# Side-chain recognition between a nanobody and an RNase A-like domain

The target is an RNase A-like domain-containing protein from an unclassified Chryseobacterium.

Target sequence, possibly a single domain of the protein: MATSVTPAPAEASTFTNEAVAESVIRSTIRSNRTAIKSWLKGSNSVDNLVLEYNGVNNIGRGIMRNTGIINELNNARIVLKSNGSGNYFILTAFPK

Starting nanobody, numbered sequentially along its chain: EVQLVESGGGLVQAGGSLRLSCVASGITDDDDYMAWYRQPPGNERDWVATISDDKINYADSVKGRFTVSRDNAKNTLYLQMNSLEPEDTATYYCWDLFDFIWGQGTLVTVSS

All structures and binding outcomes described here are computed predictions, and none comes from an assay.

## L97I

The change L97I, in the binder's CDR3, is predicted to be severely damaging. In the parent, L97 rests against target N87 and Y88 and forms a backbone hydrogen bond to Y88. The mutant cannot be placed reliably on the target, so its contacts are unknown. Isoleucine matches leucine in size but branches at the β-carbon, which may crowd the bonded backbone. The starting design remains the parent.

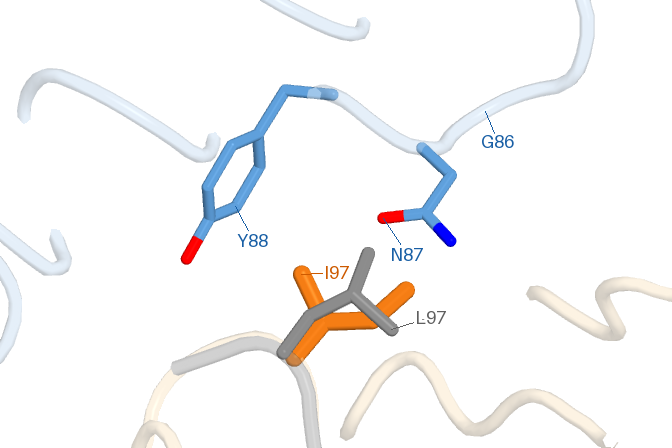
L97I beside target G86, N87 and Y88, with the old side chain in gray, the new one in orange and target residues in blue. Throughout, dashed lines are the polar contacts of just the one model drawn; the description keeps to bonds found in a majority of the models.

## D99G

Predicted affinity is essentially unchanged by D99G, also in CDR3. Binder D99 hydrogen-bonds to target R30 through its backbone, and glycine does the same. The aspartate side chain therefore seems to contribute little. The parent is retained.

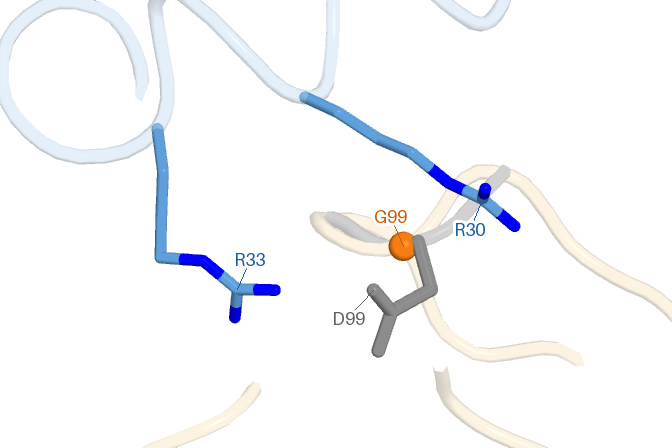
D99G with target R30 and R33.

## D53A/F98K

The D53A/F98K mutant is expected to be a much weaker binder, and it is set aside. In the parent, CDR2 residue D53 forms salt bridges with target K37 and K41, while CDR3 residue F98 lies against target R33, I36, K37 and L40. No dependable model of the mutant complex emerges. Removing an acid and adding a lysine plausibly both work against this positively charged helix, but their effects cannot be separated.

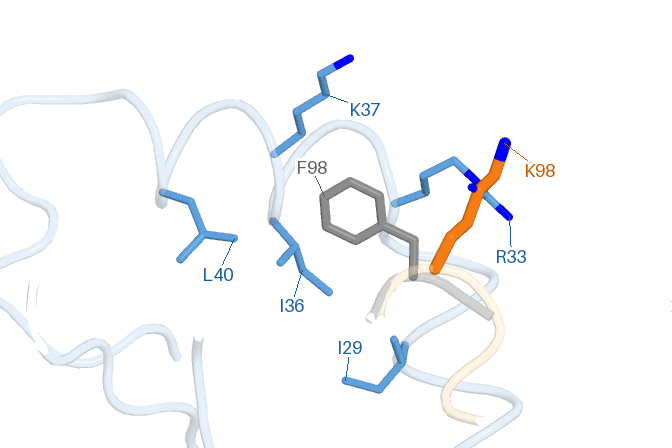
F98K, with the mutant superimposed on the parent's pose, near target I29, R33, I36, K37 and L40.

## D29G/D32L

Predicted affinity falls with D29G/D32L in CDR1. Both binder aspartates form salt bridges with target R33, whereas G29 only grazes that arginine and L32 makes no lasting contact. Binder Y33 and F98 also lose touch with target L40. Lost charge pairing, a shift of the loop or both could be responsible. The parent stays.

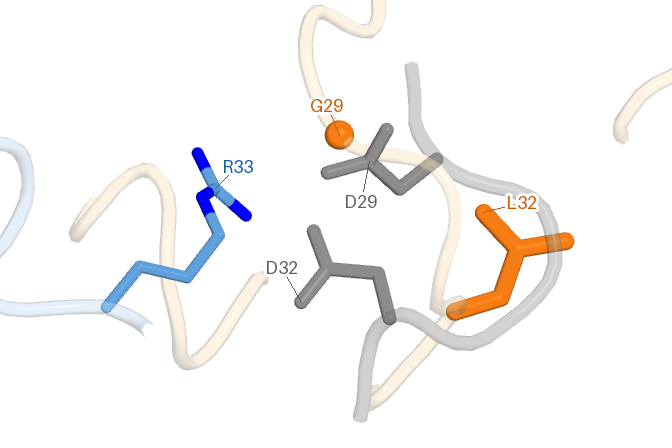
D29G/D32L near target R33.

## D99E

D99E is predicted to be advantageous. The binder's aspartate offers only a backbone hydrogen bond to target R30. Glutamate forms a salt bridge with R30, and its backbone bonds to target R26 instead. The extra methylene group probably brings the carboxylate within reach of the arginine, a benefit in this particular parent. This mutant becomes the new parent.

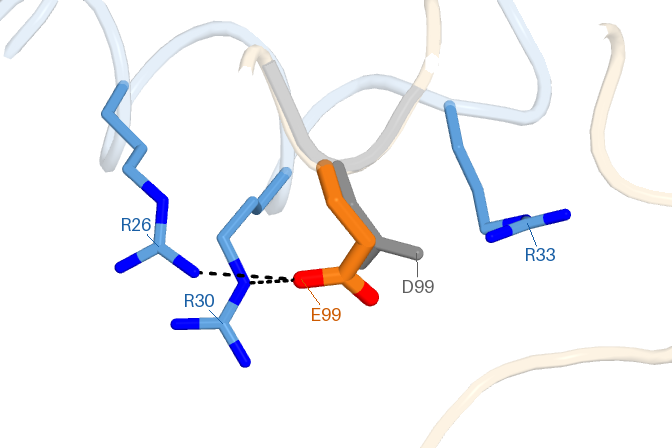
D99E among target R26, R30 and R33.

## D32R/L97A

With D32R/L97A, predicted affinity falls. Binder R32 gives up the aspartate's salt bridge to target R33 and finds no stable partner. Binder A97 keeps the backbone hydrogen bond and side-chain contact with target Y88, but no longer reaches N87. New contacts from binder D31, Y33 and T50 to target K37, K41 and G86, respectively, do not compensate. Either the charge reversal or the smaller side chain could explain the loss, and neither is kept.

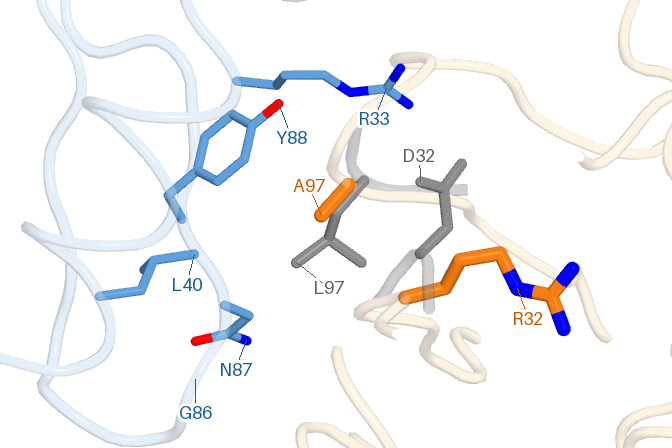
D32R/L97A with target R33, L40, G86, N87 and Y88.

## F98L/F100Y

The CDR3 mutant F98L/F100Y is expected to be a stronger binder. Each new side chain keeps its predecessor's neighbors: L98 meets target R33, I36 and K37, and Y100 covers target I25, R26, I29, Y88 and I90.

The differences lie elsewhere. Binder S52 now touches target G86 and hydrogen-bonds to its backbone, and binder D53 settles against target K41. Salt bridges from binder D31 and D53 to target K37, and from binder D32 to target R33, disappear. The nanobody seems to sit a little differently, trading charge pairs for a closer fit. Both changes pass into the new parent.

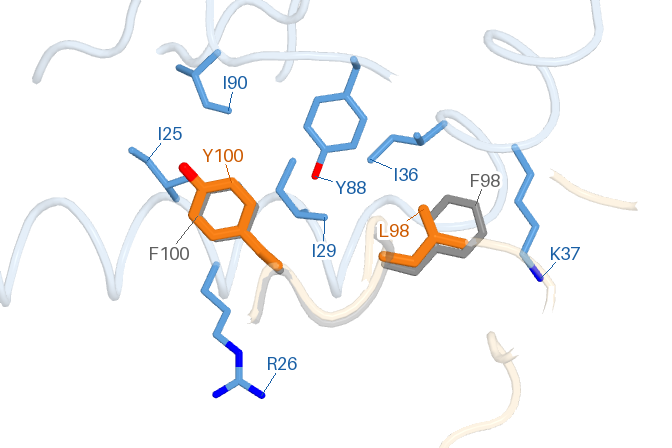
F98L/F100Y against target I25, R26, I29, I36, K37, Y88 and I90.

## Y100F

The reversion Y100F is predicted to be tolerated, with no clear gain or loss. Phenylalanine covers the same target residues as tyrosine, I25, R26, I29, Y88 and I90, although a salt bridge from binder E1 to target R26 lapses. The hydroxyl thus appears dispensable, which points to F98L as the main source of the preceding gain. The parent keeps Y100.

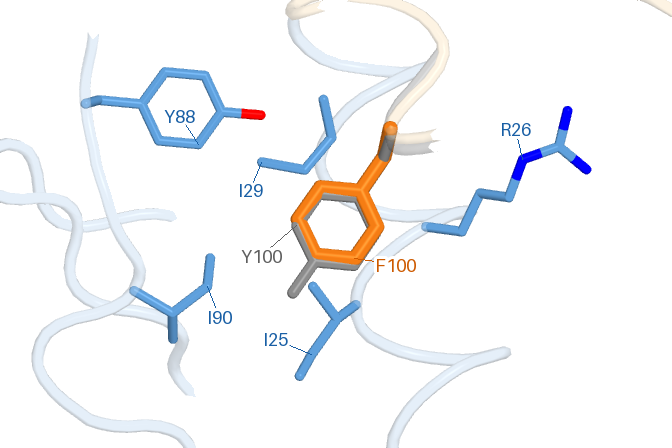
Y100F with target I25, R26, I29, Y88 and I90.

## S52M/L97I

S52M/L97I is predicted to be damaging and is not carried forward. In CDR2, M52 touches target L40 and G86 but cannot reproduce the serine's hydrogen bond to the G86 backbone. Binder I97 retains leucine's contacts with target N87 and Y88. Binder T50 loses its hydrogen bond to target N87, and binder D53 rests less closely on target K41. The earlier result with L97I makes isoleucine a suspect, though losing the serine may also matter.

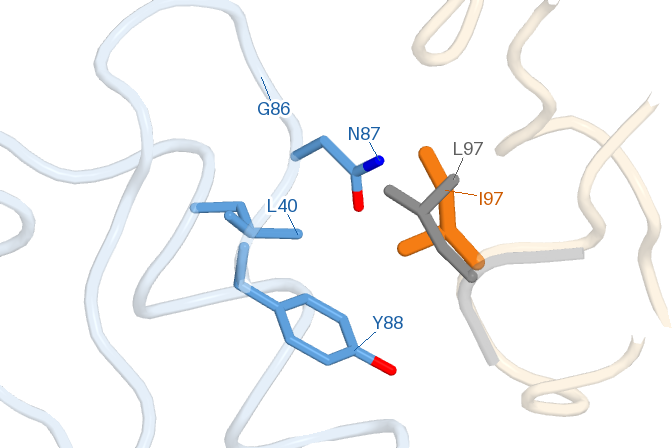
L97I near target L40, G86, N87 and Y88.

## Y33F

Y33F in CDR1 leaves predicted affinity about where it was. The binder's ring still lies along target K37 and L40 and now also touches K41, while the salt bridge between binder E1 and target R26 is lost. The ring, which can meet leucine and the hydrocarbon stems of lysines, seems to matter more than its hydroxyl. Y33 stays in the parent.

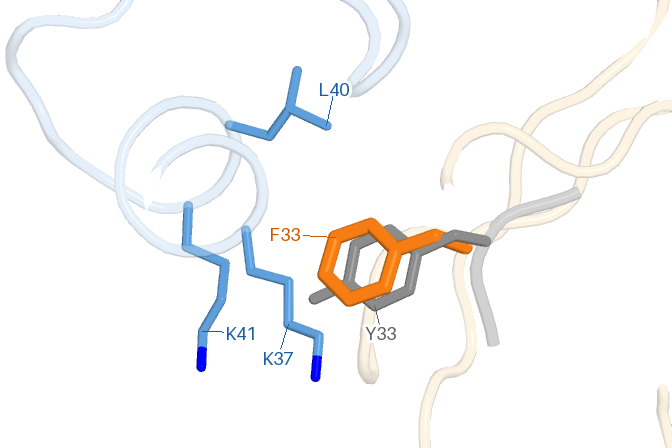
Y33F beside target K37, L40 and K41.

## D30Y/A35S

The CDR1 pair D30Y/A35S is predicted to be neutral. Binder D30 forms salt bridges with target R33 and K37, whereas tyrosine makes no persistent contact. Binder A35 only brushes target N87, and serine adds a hydrogen bond to it. The loss and gain may cancel, or both may be minor. Neither change is adopted.

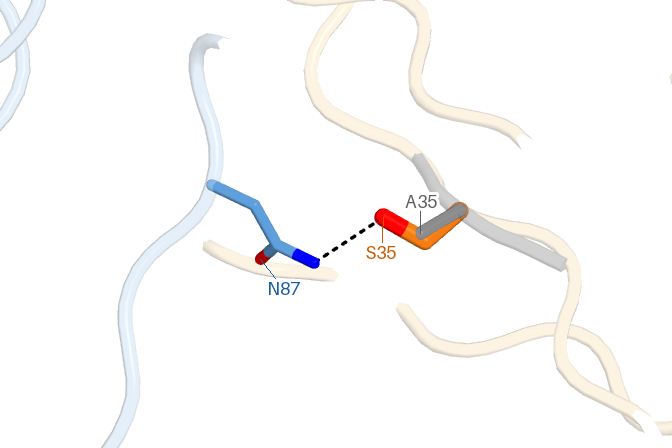
A35S next to target N87.

## N57V/E99N

The N57V/E99N mutant is expected to bind about as well as the parent, which is retained. In CDR2, V57 still touches target S85 but lacks the asparagine's hydrogen bond to its backbone. Binder E99, here paired with target R26, R30 and R33, gives way to an asparagine that hydrogen-bonds to R33 and, through its own backbone, to R30.

The backbone of binder Y100 takes over the bond to target R26, while binder E1 leaves R26 and binder S52 leaves target G86. Despite the earlier gain from D99E, a charge at binder position 99 appears optional in this setting.

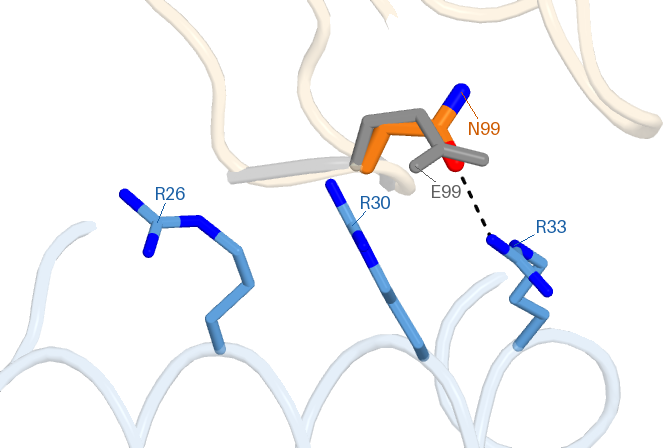
E99N among target R26, R30 and R33.

## N57Y/L97M

Predicted affinity rises with N57Y/L97M. Binder Y57 gives up the hydrogen bond to target S85 but spreads over both S85 and G86, where the lack of a side chain leaves backbone exposed to a flat ring. Binder M97 preserves leucine's contacts with target N87 and Y88, including the backbone hydrogen bond, and binder W95 now reaches Y88 too. Broader coverage of this target loop is a plausible cause, but the credit cannot be assigned to either change. The double mutant becomes the parent.

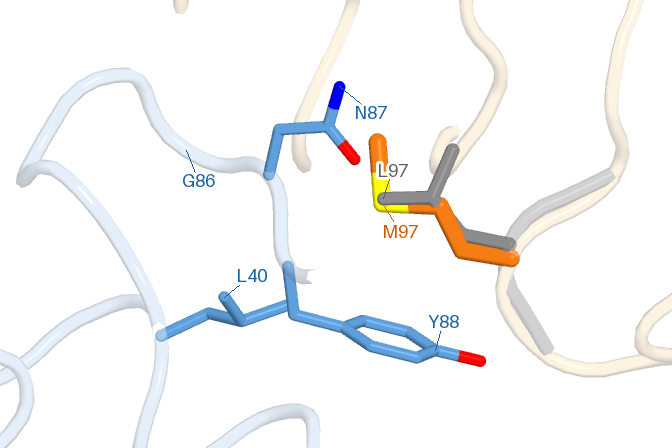
L97M near target L40, G86, N87 and Y88.

## T50E/Y57V

T50E/Y57V in CDR2 is predicted to be highly damaging. Binder T50 nestles against target N87 and hydrogen-bonds to it. Glutamate bonds to both S85 and N87 but loses that close packing, while binder V57 comes away from target S85 and G86. Binder W47 also leaves S85, and binder E1 and D30 lose their salt bridges. New contacts from binder D29 to target R33 and binder Y33 to target G86 do not make up for this.

Valine at position 57 was tolerated in an earlier pair, so the cost of enclosing a carboxylate against an uncharged loop is a likely contributor, perhaps along with loss of the ring. The parent stands.

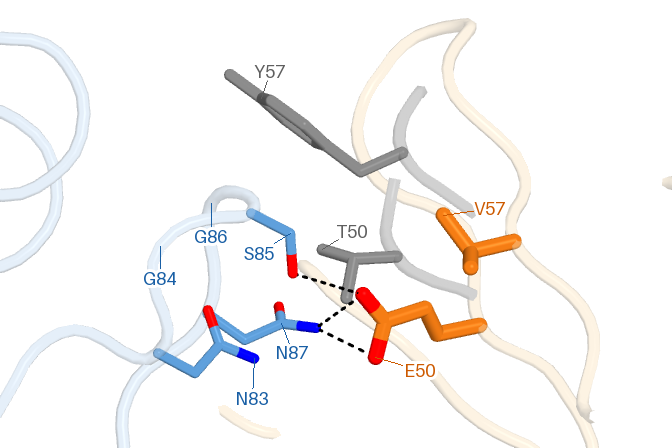
T50E/Y57V along the target loop from N83 to N87.

## D30T/T50V

Predicted affinity holds steady with D30T/T50V. Binder T30 drops the aspartate's salt bridge to target K37 and has no regular partner. Binder V50, similar in shape to threonine, cannot hydrogen-bond to target N87 but fits against both G86 and N87. Compact size seems more important at position 50 than the hydroxyl, and D30 again looks replaceable. The parent is unchanged.

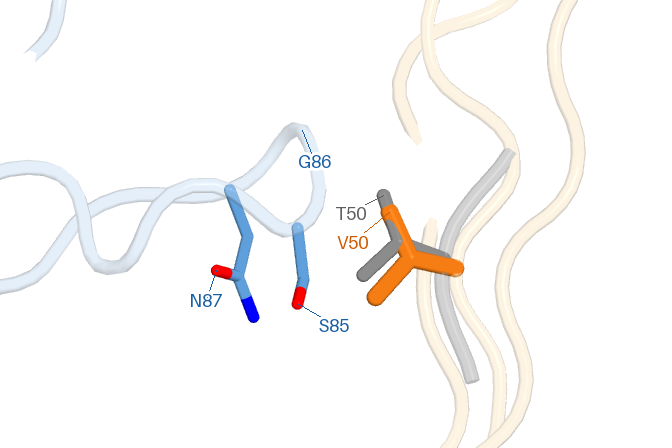
T50V beside target S85, G86 and N87.

## E99V

E99V is predicted to be tolerated, without improving on the parent. Valine loses the glutamate's salt bridges to target R26, R30 and R33, and its backbone bonds to R30 rather than R26. Binder E1 also parts from target R26, but the backbone of binder Y100 bonds to that arginine, and binder D29 pairs with target R33. These substitute contacts may explain why the charge is expendable here. E99 is kept.

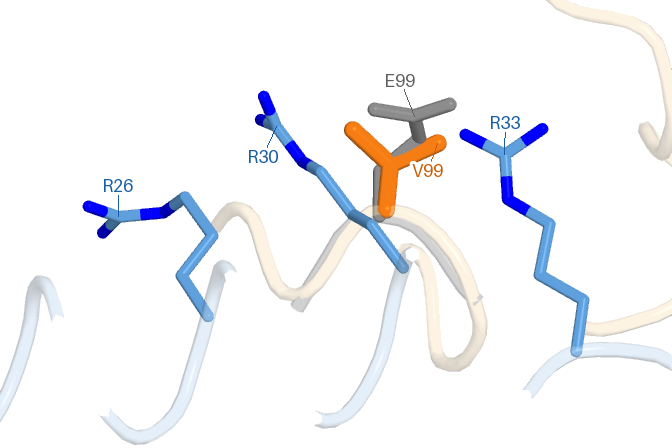
E99V with target R26, R30 and R33.

## M97I

The M97I mutant is expected to be a weaker binder. Isoleucine touches target N87 and Y88 and keeps the backbone hydrogen bond, just as methionine does. However, binder T50 loses its hydrogen bond to target N87, and binder W95 loses contact with target Y88. Every mutant carrying I97 has lowered predicted affinity, which suggests that β-branching here disturbs the fit of neighboring residues. The parent keeps methionine.

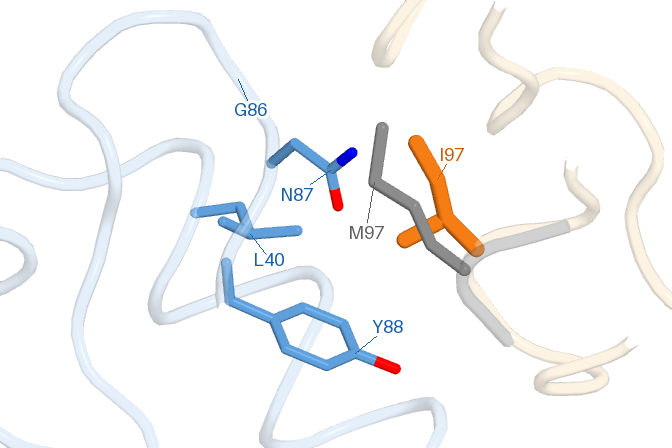
M97I near target L40, G86, N87 and Y88.

## A35Q

Predicted affinity falls sharply with A35Q. Binder Q35 hydrogen-bonds to target N87, which alanine scarcely reaches, but binder S52 loses both its hydrogen bond and its packing with target G86. Binder D32 replaces D30 as the partner of target K37. Serine made a bond to N87 in a mutant with no predicted penalty, so glutamine is probably too long for the space and displaces the target loop. Alanine stays.

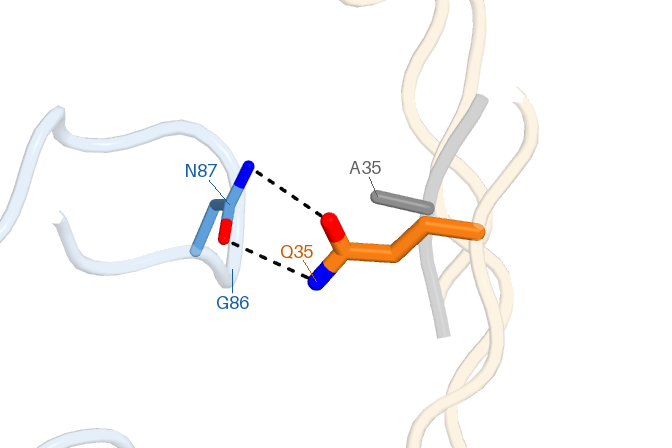
A35Q beside target G86 and N87.

## W95Y/Y100T

The CDR3 mutant W95Y/Y100T is expected to be a far weaker binder. Binder W95 lies against target N87 and Y88, and the smaller tyrosine holds on to neither. Binder T100 hydrogen-bonds to target R26 and touches I29, but abandons I25, Y88 and I90. Binder E1 and E99 lose their salt bridges to target R26, and the E99 backbone bond moves to target R30. Reduced nonpolar coverage is the likely cause, though the share of each change is unknown. Neither is kept.

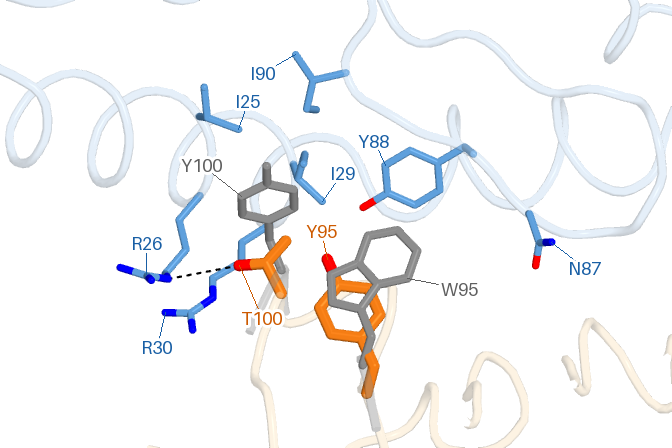
W95Y/Y100T with target I25, R26, I29, R30, N87, Y88 and I90.

## The resulting design and the target's preferences

The best design carries N57Y/L97M/F98L/D99E/F100Y. Its interface is modelled with confidence, and it is expected to be a much stronger binder than the starting nanobody.

Final sequence: EVQLVESGGGLVQAGGSLRLSCVASGITDDDDYMAWYRQPPGNERDWVATISDDKIYYADSVKGRFTVSRDNAKNTLYLQMNSLEPEDTATYYCWDMLEYIWGQGTLVTVSS

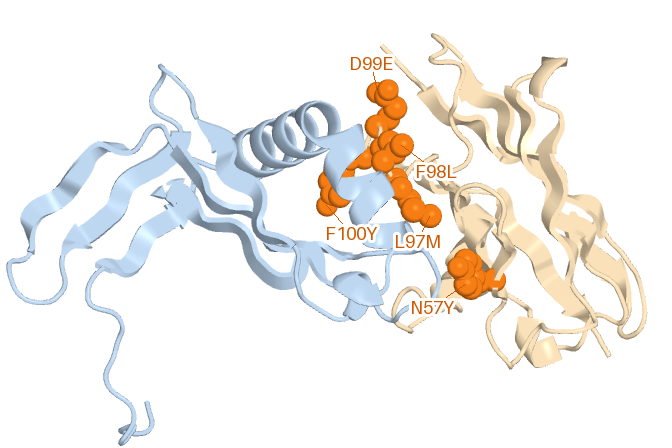
The whole final complex, with the target in pale blue, the binder in pale orange and side chains that differ from the start as orange spheres.

The predictions favor a binder whose CDR3 supplies a nonpolar core. Position 100 suits an aromatic ring, tyrosine or phenylalanine, over target I25, R26, I29, Y88 and I90. Position 98 suits leucine against target R33, I36 and K37. At position 97, methionine or leucine accompanies the backbone hydrogen bond to target Y88, with binder W95 alongside.

Around the target loop from S85 to N87, the predictions favor close fit over additional hydrogen bonds. This means alanine or serine at binder position 35, threonine or valine at 50, serine at 52 and, in combination with M97, tyrosine at 57. Binder Y37 and W47 complete this surface from the framework.

Along the target's basic helix, tyrosine or phenylalanine serves at binder position 33, and acids such as D53 and E99 supply complementary charge. Individual salt bridges are often replaceable, however, as at binder positions 30 and 99.

The predictions argue most directly against isoleucine at binder position 97 and glutamine at 35. From paired changes, they also disfavor glutamate at 50, shrinking the rings at 95 and 100, removing D29 and D32 together, and placing positive charges opposite the target's arginines and lysines.